# Editing a nanobody against cellulose synthase subunit D

The target is cellulose synthase subunit D from Nevskiaceae.

Target sequence: MPEEARSQMDPRSLDYLKQRRPSETVEPLLRALSAELATQVPEGQLRALAYLAGRRFGTQQSIGEIRTLVEFEAFANDVLGRLDWGWMSIEEGTGAVDILHGCAPLQRWFGDGGVPWAPGFFEGMYAEWMRQLGAGERLDVRQILGGTGSAEVMRFRLAHESSFGQ

Starting nanobody, numbered sequentially along the chain: QVQLVESGGGVVQAGGSLRLSCAASGSTSNIRVAAWYRQAPGNVRRLVAAIPVVLGIANYEDSVRGRFTISRDNAENTVSLQMNSLKPEDTAIYYCNVKKLSGGRGSPGSSWGQGTQVTVSS

Modelled complex:
């Protein structure tokens, strides 16, 4: 139940909601929806939609005055932590910036069928935040498979679009 | 506002090198991108190189990639362009530019320097 609705509710309804234990009610819905979408929509289209949704989310999160990557890490981890979306860390490289993102709840939300496309959401979210930090049109964020050492950790790379094999 | 002062232009023979410098002063706290543009006679002003202040990943026009290097010194509020292996077609007025981003989808503010002439003789 929404928080604002509780302020105007019958006391018996409020007592019911106060006694309700938190549950993972959204995850079975997301898993079922993901499974059906995987049968109806090509995987590449799902990933593209996830990317666009991620950019929309990133636009809604004002980045503010950030002057260092340490400050960006703090901002991003605050957003992720409030939503229980895991943790992130920055690794700087020559001509690229890598983002490690651990403990994202993608399998919990979407099951195994979501793994190929759901990371596109974080590609879009990070791409939008990088744009707000001044990344040019020729830079993009894409997932890099492997090289993390841990199955629950994803790697995303901000780099010139030509570095991704075009 | 931001005031930009370029220096380092001049005349150089083909194959030579020059280093341009741009000092920024004024309200510099929200600068997100520093860049160099150039304008050859009879042409429009074109981007040469840009560097995001926080990210540090430079972007270059194809014709200068590998020959030019943009760099910044945030402590000194300066942006430099090292130009190596210069060619006659690099002859132009070079302009320093900075952009401020207001976050989200806001319009960026932009400030320009007065320009410095670079002439490459064959």
């Amino acid at each position: 139940m929404p928080e604002e609705a509780r302020s105007q509710m019958d006391p018996r309804s409020l007592d019911y909601l106060k006694q309700r234990r938190p549950s993972e009610t959204v995850e079975p819905l997301l898993r079922a929806l993901s499974a059906e979408l995987a049968t109806q929509v090509p995987e590449g289209q799902l990933r593209a939609l996830a990317y666009l949704a991620g950019r929309r989310f990133g636009t809604q999160q004002s980045i503010g005055e950030i002057r260092t990557l340490v400050e960006f890490e703090a901002f991003a981890n605050d957003v992720l932590g409030r939503l229980d979306w895991g943790w992130m860390s920055i690794e700087e490289g020559t001509g690229a910036v890598d983002i490690l993102h651990g403990c994202a709840p993608l399998q919990r939300w979407f099951g195994d069928g979501g793994v190929p496309w759901a990371p596109g959401f974080f590609e879009g979210m990070y791409a939008e935040w990088m744009r707000q930090l001044g990344a040019g049109e020729r830079l993009d964020v894409r997932q890099i498979l492997g090289g993390t050492g841990s199955a629950e950790v994803m790697r995303f790379r901000l780099a010139h679009e030509s570095s991704f094999g075009q | 506002q931001v005031q930009l002062v370029e220096s380092g232009g001049g005349v150089v023979q083909a194959g030579g090198s020059l280093r341009l410098s741009c000092a920024a002063s004024g309200s510099t706290s929200n600068i997100r991108v520093a860049a160099w543009y150039r304008q050859a006679p009879g042409n429009v002003r074109r981007l040469v190189a840009a560097i995001p202040v926080v990210l540090g990943i430079a972007n270059y026009e194809d014709s200068v990639r590998g020959r030019f290097t943009i760099s910044r010194d945030n402590a000194e509020n300066t942006v430099s362009l090292q130009m190596n292996s210069l060619k006659p077609e690099d002859t132009a007025i070079y302009y320093c530019n900075v952009k401020k981003l207001s976050g989200g989808r806001g319009s960026p503010g932009s400030s320009w320097g007065q320009g410095t002439q670079v002439t490459v003789s064959s």

All structures and binding outcomes here come from computer prediction, not measurement.

## L101D

What happens when an acidic aspartate replaces a leucine in the binder's CDR3? Predicted binding is about the same. The starting design has no reliable docking position, and D101 forms no lasting contact with the target. The starting design remains the incumbent, the best so far.

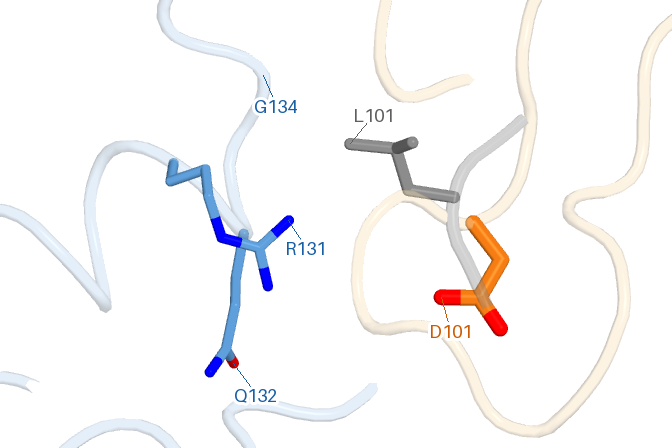
L101D is shown near target R131, Q132 and G134, with the old side chain gray, the new one orange and target residues blue. These views use one predicted model apiece and draw its polar contacts as dashes; a bond that most other predictions lack is treated as absent in the text.

## V33L

How does a hydrophobic side chain one carbon longer fare in CDR1? V33L is computed to be unfavorable and is dropped. Neither version docks convincingly, so contacts cannot explain the difference.

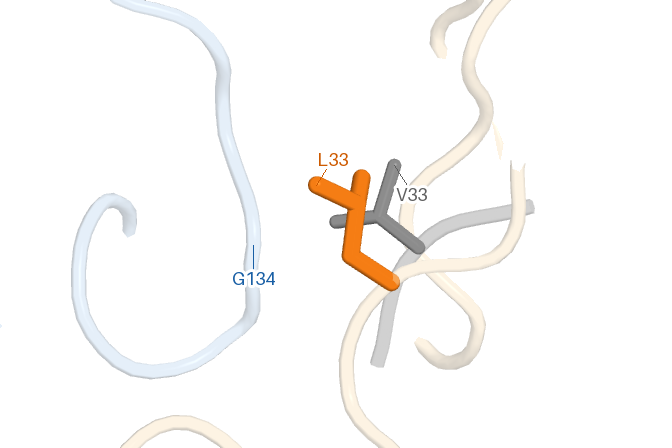
V33L is shown with target G134.

## P52Y

What if a compact CDR2 proline becomes tyrosine? This mutant scores below the incumbent, and its placement is just as uncertain. The edit adds bulk and removes proline's restraint on the backbone, either of which could matter. P52 stays.

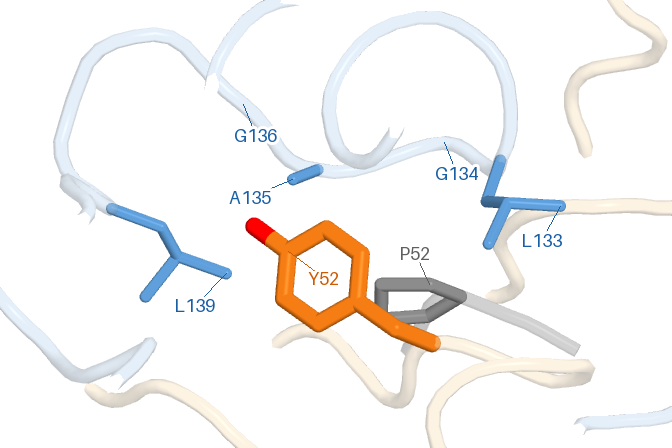
P52Y is shown with target L133, G134, A135, G136 and L139.

## R32F and G104S

What comes of trading a CDR1 arginine for phenylalanine while a CDR3 glycine becomes serine? The pair is predicted to diminish binding and is discarded. One edit removes a charged hydrogen-bond donor and the other limits backbone freedom, but neither is tested alone, and no dependable pose shows what they do.

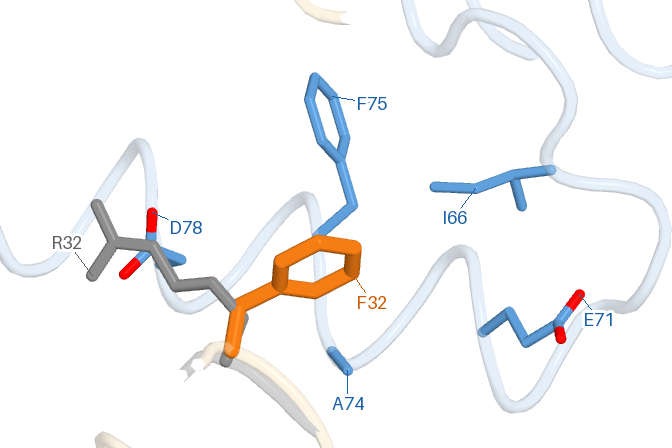
R32F is shown near target I66, E71, A74, F75 and D78, with the old binder laid onto the new pose.

## P52F

How does phenylalanine, an aromatic ring without a hydroxyl, do in place of the CDR2 proline? It is computed to be unfavorable, again without a settled pose, so P52 remains. Since tyrosine and phenylalanine fare alike, the hydroxyl is unlikely to be the problem.

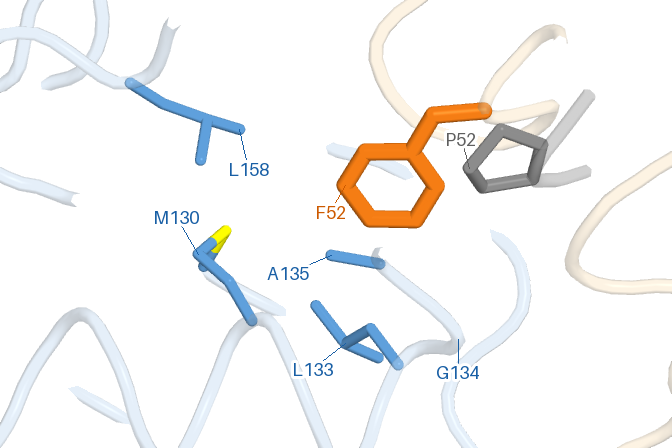
P52F is shown with target M130, L133, G134, A135 and L158.

## N59H

What does histidine do in place of a CDR2 asparagine? The mutant scores roughly level with the incumbent and is not adopted. Both side chains can form hydrogen bonds, but the docking stays too uncertain to assign either a partner.

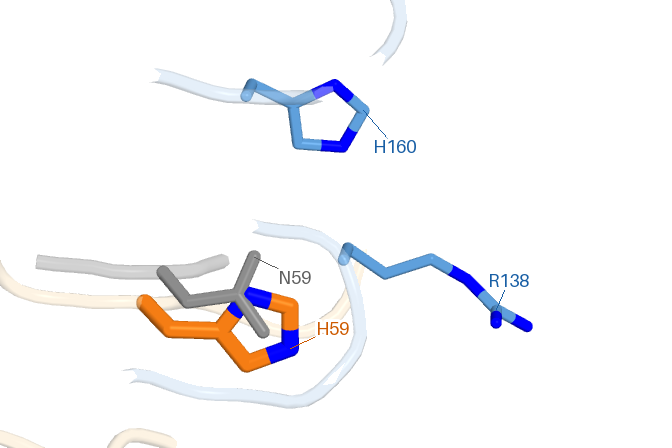
N59H is shown with target R138 and H160.

## L101I

What if the CDR3 leucine becomes its isomer, isoleucine? L101I is predicted to boost binding, and the mutant becomes the incumbent. The binder now settles into a pose, yet I101 has no persistent target contact, so the contacts leave the gain unexplained. Isoleucine branches closer to the backbone and may help shape the loop.

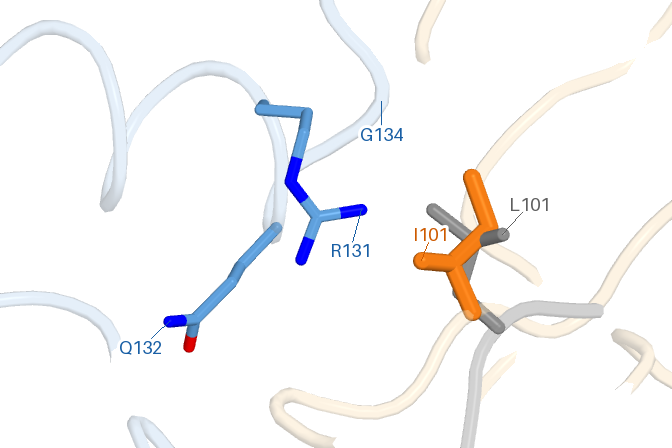
L101I is shown with target R131, Q132 and G134.

## P52E

How does negatively charged glutamate fare at the CDR2 proline? It scores far below the incumbent and is rejected. In the incumbent, binder P52 rests against target G134, whereas the mutant has no reliable pose. Glycine has no side chain, so it lets a small ring approach closely. Tyrosine, phenylalanine and glutamate are all larger and lack proline's backbone restraint, suggesting that this spot needs compactness, rigidity or both.

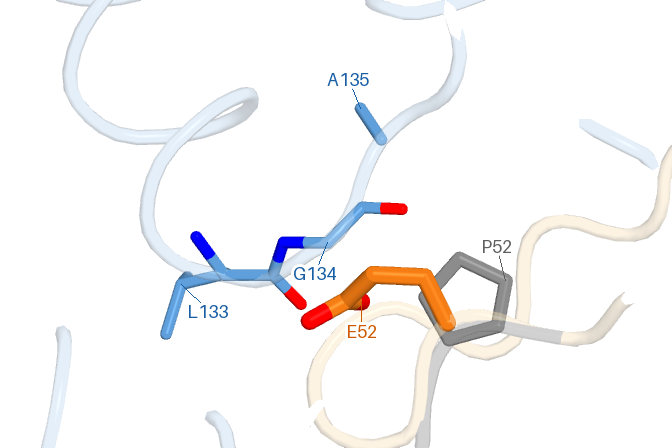
P52E is shown with target L133, G134 and A135, with the mutant laid onto the earlier design's pose.

## N59Y

What does tyrosine do in place of the CDR2 asparagine? The edit is computed to be favorable and is carried forward. Binder N59 only grazes target R138, while Y59 lies against it and forms a hydrogen bond with it. Binder I101 also comes to rest on target Q132.

Tyrosine plausibly suits arginine because it offers both a broad ring and a hydroxyl. Histidine's smaller ring brings no gain here, though that test uses the poorly docked starting design.

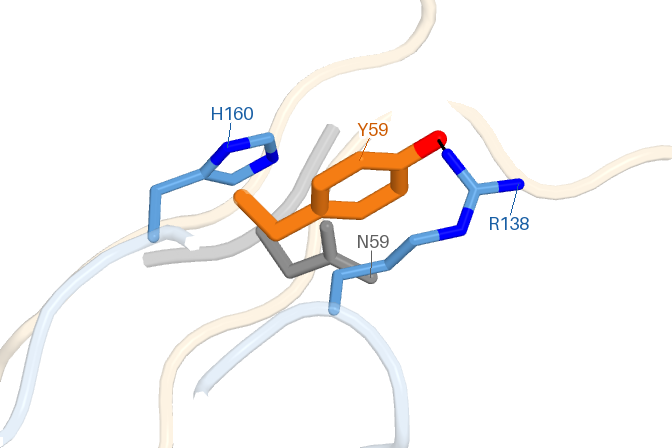
N59Y is shown with target R138 and H160.

## N30F

What if a small polar residue in CDR1 becomes phenylalanine? This mutant scores far above the incumbent and replaces it. Binder N30 has no stable contact, but F30 packs against G64 and E65 in a target loop. The ring probably finds a close fit over the glycine and the glutamate's nonpolar stem.

Other binder residues engage too: S29 meets target E65, R32 meets target Q132, and the N74 backbone hydrogen-bonds to target R67. The benefit may therefore extend beyond the ring itself.

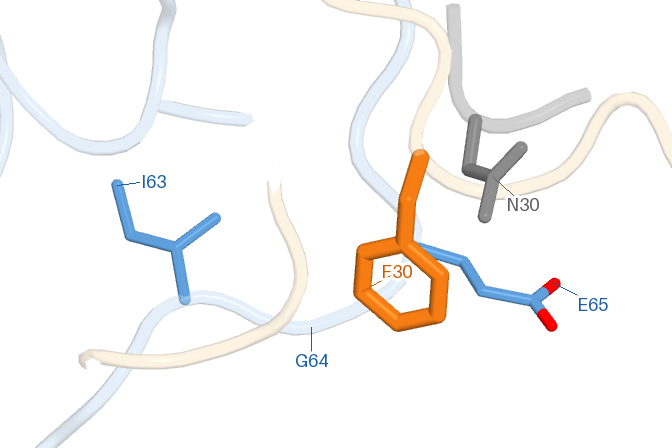
N30F is shown with target I63, G64 and E65.

## Y59A and G103F

What follows from shrinking the CDR2 tyrosine to alanine while enlarging a CDR3 glycine to phenylalanine? Together they are predicted to diminish binding sharply, and both are dropped. The mutant no longer docks convincingly. Alanine cannot reproduce the packing and hydrogen bond of binder Y59 with target R138. Binder G103 lightly brushes target S62, I63, R131 and Q132, where a ring might not fit. Either edit, or both, could be responsible.

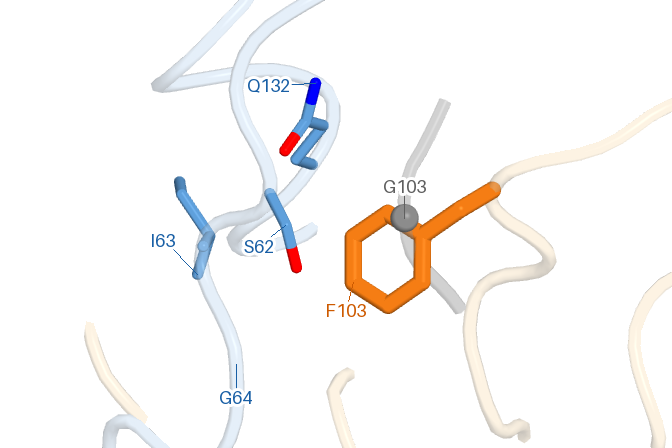
G103F is shown with target S62, I63, G64 and Q132.

## R105D

What does reversing a charge in CDR3 do? R105D is computed to be unfavorable, so the arginine stays. Neither side chain holds a target contact, which suggests an indirect effect through loop shape or longer-range electrostatics.

Binder S29, F30 and R32 lose their packing on target E65, G64 and Q132, respectively. F30 picks up target R67, and binder Y59 packs on target G136 and hydrogen-bonds to its backbone, but these additions evidently do not compensate.

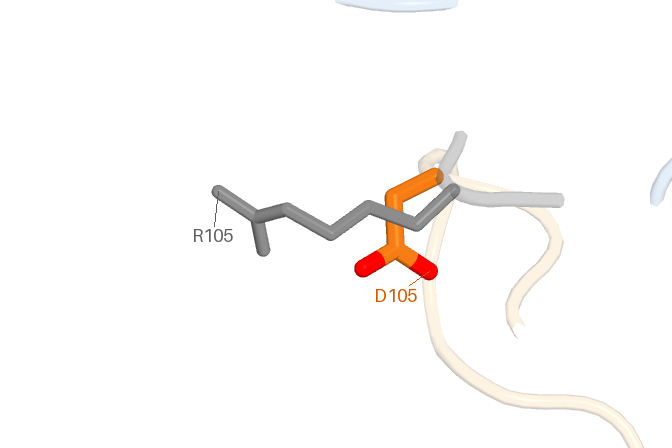
R105D is shown with no target residue near enough to draw.

## V54Y

What happens when a CDR2 valine becomes tyrosine? The mutant scores far below the incumbent and is set aside. Binder V54 nestles among target R67, T68, L69 and L133, whereas Y54 leaves the binder without a dependable pose. The likely reason is that a niche suited to a short, branched side chain has no room for a phenol ring.

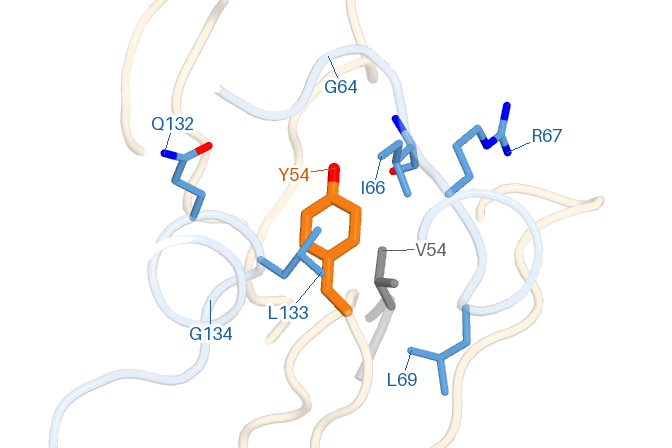
V54Y is shown with target G64, I66, R67, L69, Q132, L133 and G134, with the mutant laid onto the earlier design's pose.

## L55I and G106A

What if a CDR2 leucine becomes isoleucine and a CDR3 glycine becomes alanine? The pair is predicted to boost binding, giving a new incumbent. Binder I55 covers the same hydrophobic patch as L55: target M130, L133, A135 and L158. Binder A106 just reaches target R131, where G106 has no lasting contact, and the hydrogen bond from the binder's N74 backbone to target R67 disappears.

Isoleucine may fit the patch better, or alanine may steady the loop, but this mutant cannot separate the two.

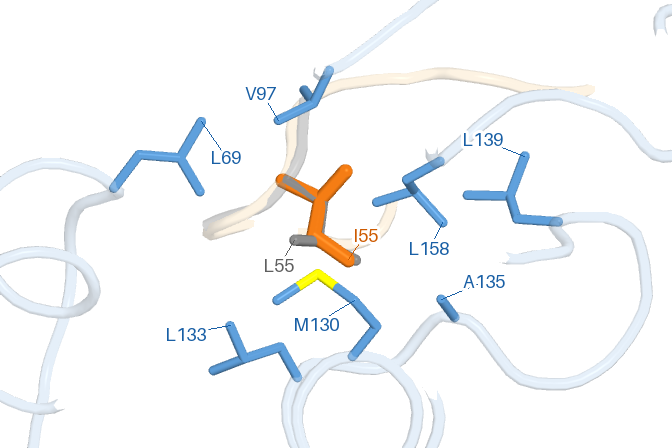
L55I is shown with target L69, V97, M130, L133, A135, L139 and L158.

## S29P

How does proline fare in place of a CDR1 serine? S29P scores below the incumbent and is not kept. Binder S29 packs on target E65 and hydrogen-bonds to it. Proline, which cannot donate a hydrogen bond, keeps no stable contact.

The pose also shifts. Binder F30 leaves target G64 and E65 for R67, and binder R32 loses its hydrogen bond to the target's Q132 backbone. Binder Y59 gains packing on target G136 and a hydrogen bond to the target's G134 backbone. Serine thus appears to help hold CDR1 in place.

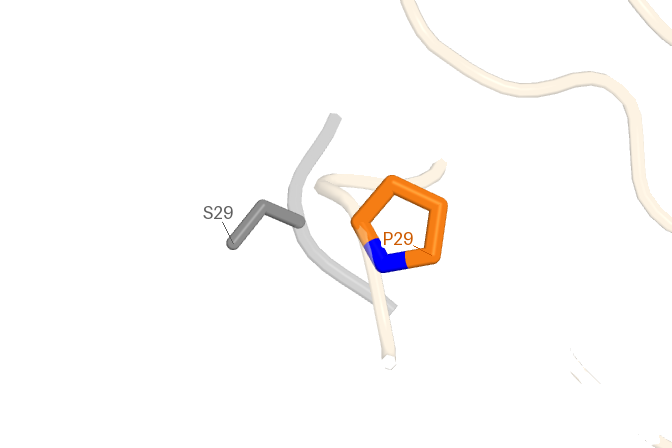
S29P is shown with the old binder laid onto the new pose and no target residue near enough to draw.

## F30N

What happens when the CDR1 phenylalanine returns to asparagine? The reversal is computed to be unfavorable, so F30 is retained. Its packing on target G64 and E65 dwindles to a glancing touch between N30 and E65, although binder Y59 gains contact with target L139. Edits in both directions now support the value of the ring.

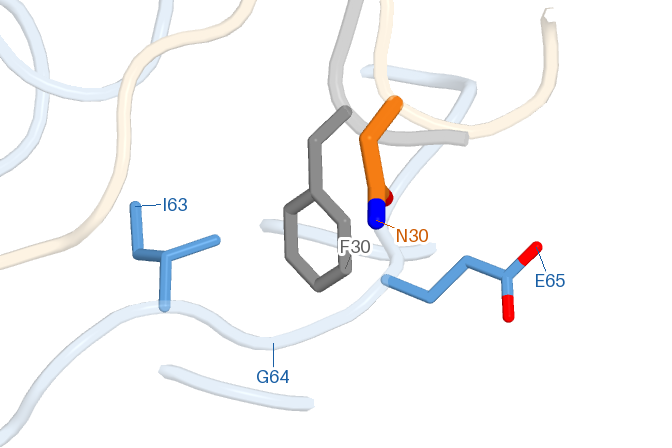
F30N is shown with target I63, G64 and E65.

## K99N

What does a shorter, neutral asparagine do in place of a CDR3 lysine? K99N is predicted to diminish binding greatly and is rejected. Binder K99 only skims target E137, and N99 has no steady partner. Binder S29 loses its hydrogen bond and packing with target E65, and F30 loses target G64, while Y59 gains target A135 and L139.

The lysine's slight contact hardly explains so large a drop. Its attraction to the glutamate, or its support of neighboring loops, may help orient the binder.

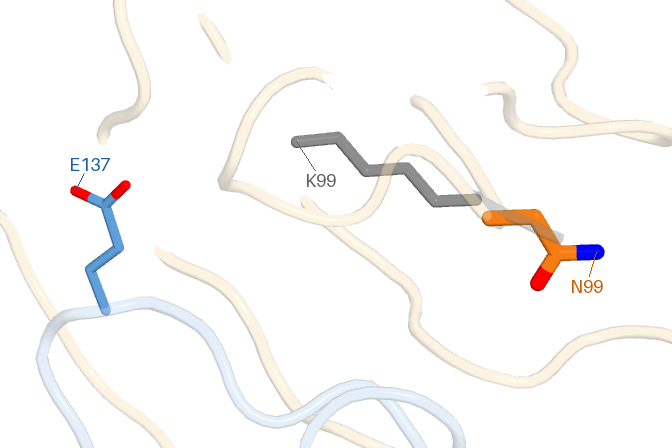
K99N is shown with target E137.

## The resulting design

The best design carries N30F, L55I, N59Y, L101I and G106A. It scores far above the starting nanobody, and its interface is predicted with confidence.

Final sequence: QVQLVESGGGVVQAGGSLRLSCAASGSTSFIRVAAWYRQAPGNVRRLVAAIPVVIGIAYYEDSVRGRFTISRDNAENTVSLQMNSLKPEDTAIYYCNVKKISGGRASPGSSWGQGTQVTVSS

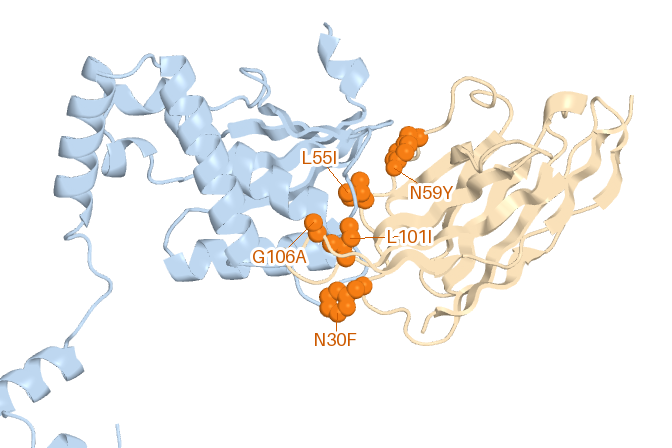
The whole final complex is shown with the target pale blue, the binder pale orange and side chains that differ from the start as orange spheres.

## What this target wants

The predictions favor closely fitted nonpolar side chains in CDR2. Binder P52 sits on target G134 alongside binder V33, V54 occupies the niche by target L69 and L133, and I55 covers the patch around target M130 and L158. Binder I57, never varied, extends this surface to target G95, A96, L139 and L158. At position 59, tyrosine is favored against target R138, which also hydrogen-bonds to the binder's Y60 backbone.

In CDR1, the predictions favor a small hydrogen-bond donor at 29 for target E65 and an aromatic ring at 30 over target G64 and E65. Binder R32 hydrogen-bonds to the target backbone at G64, I66 and Q132, a role suited to arginine, though it is never edited alone.

In CDR3, isoleucine is favored at 101, beside target Q132, and the binder's G104 backbone hydrogen-bonds to target S62 and R131. Positive side chains at binder positions 99 and 105 score above their tested replacements despite little or no direct contact.

The predictions argue against proline at binder position 29, leucine at 33, larger residues at 52, tyrosine at 54, asparagine at 99 and aspartate at 105. Aromatic rings are favored selectively: they are predicted to boost binding at 30 and 59, and to diminish it at 52 and 54, where space appears tight.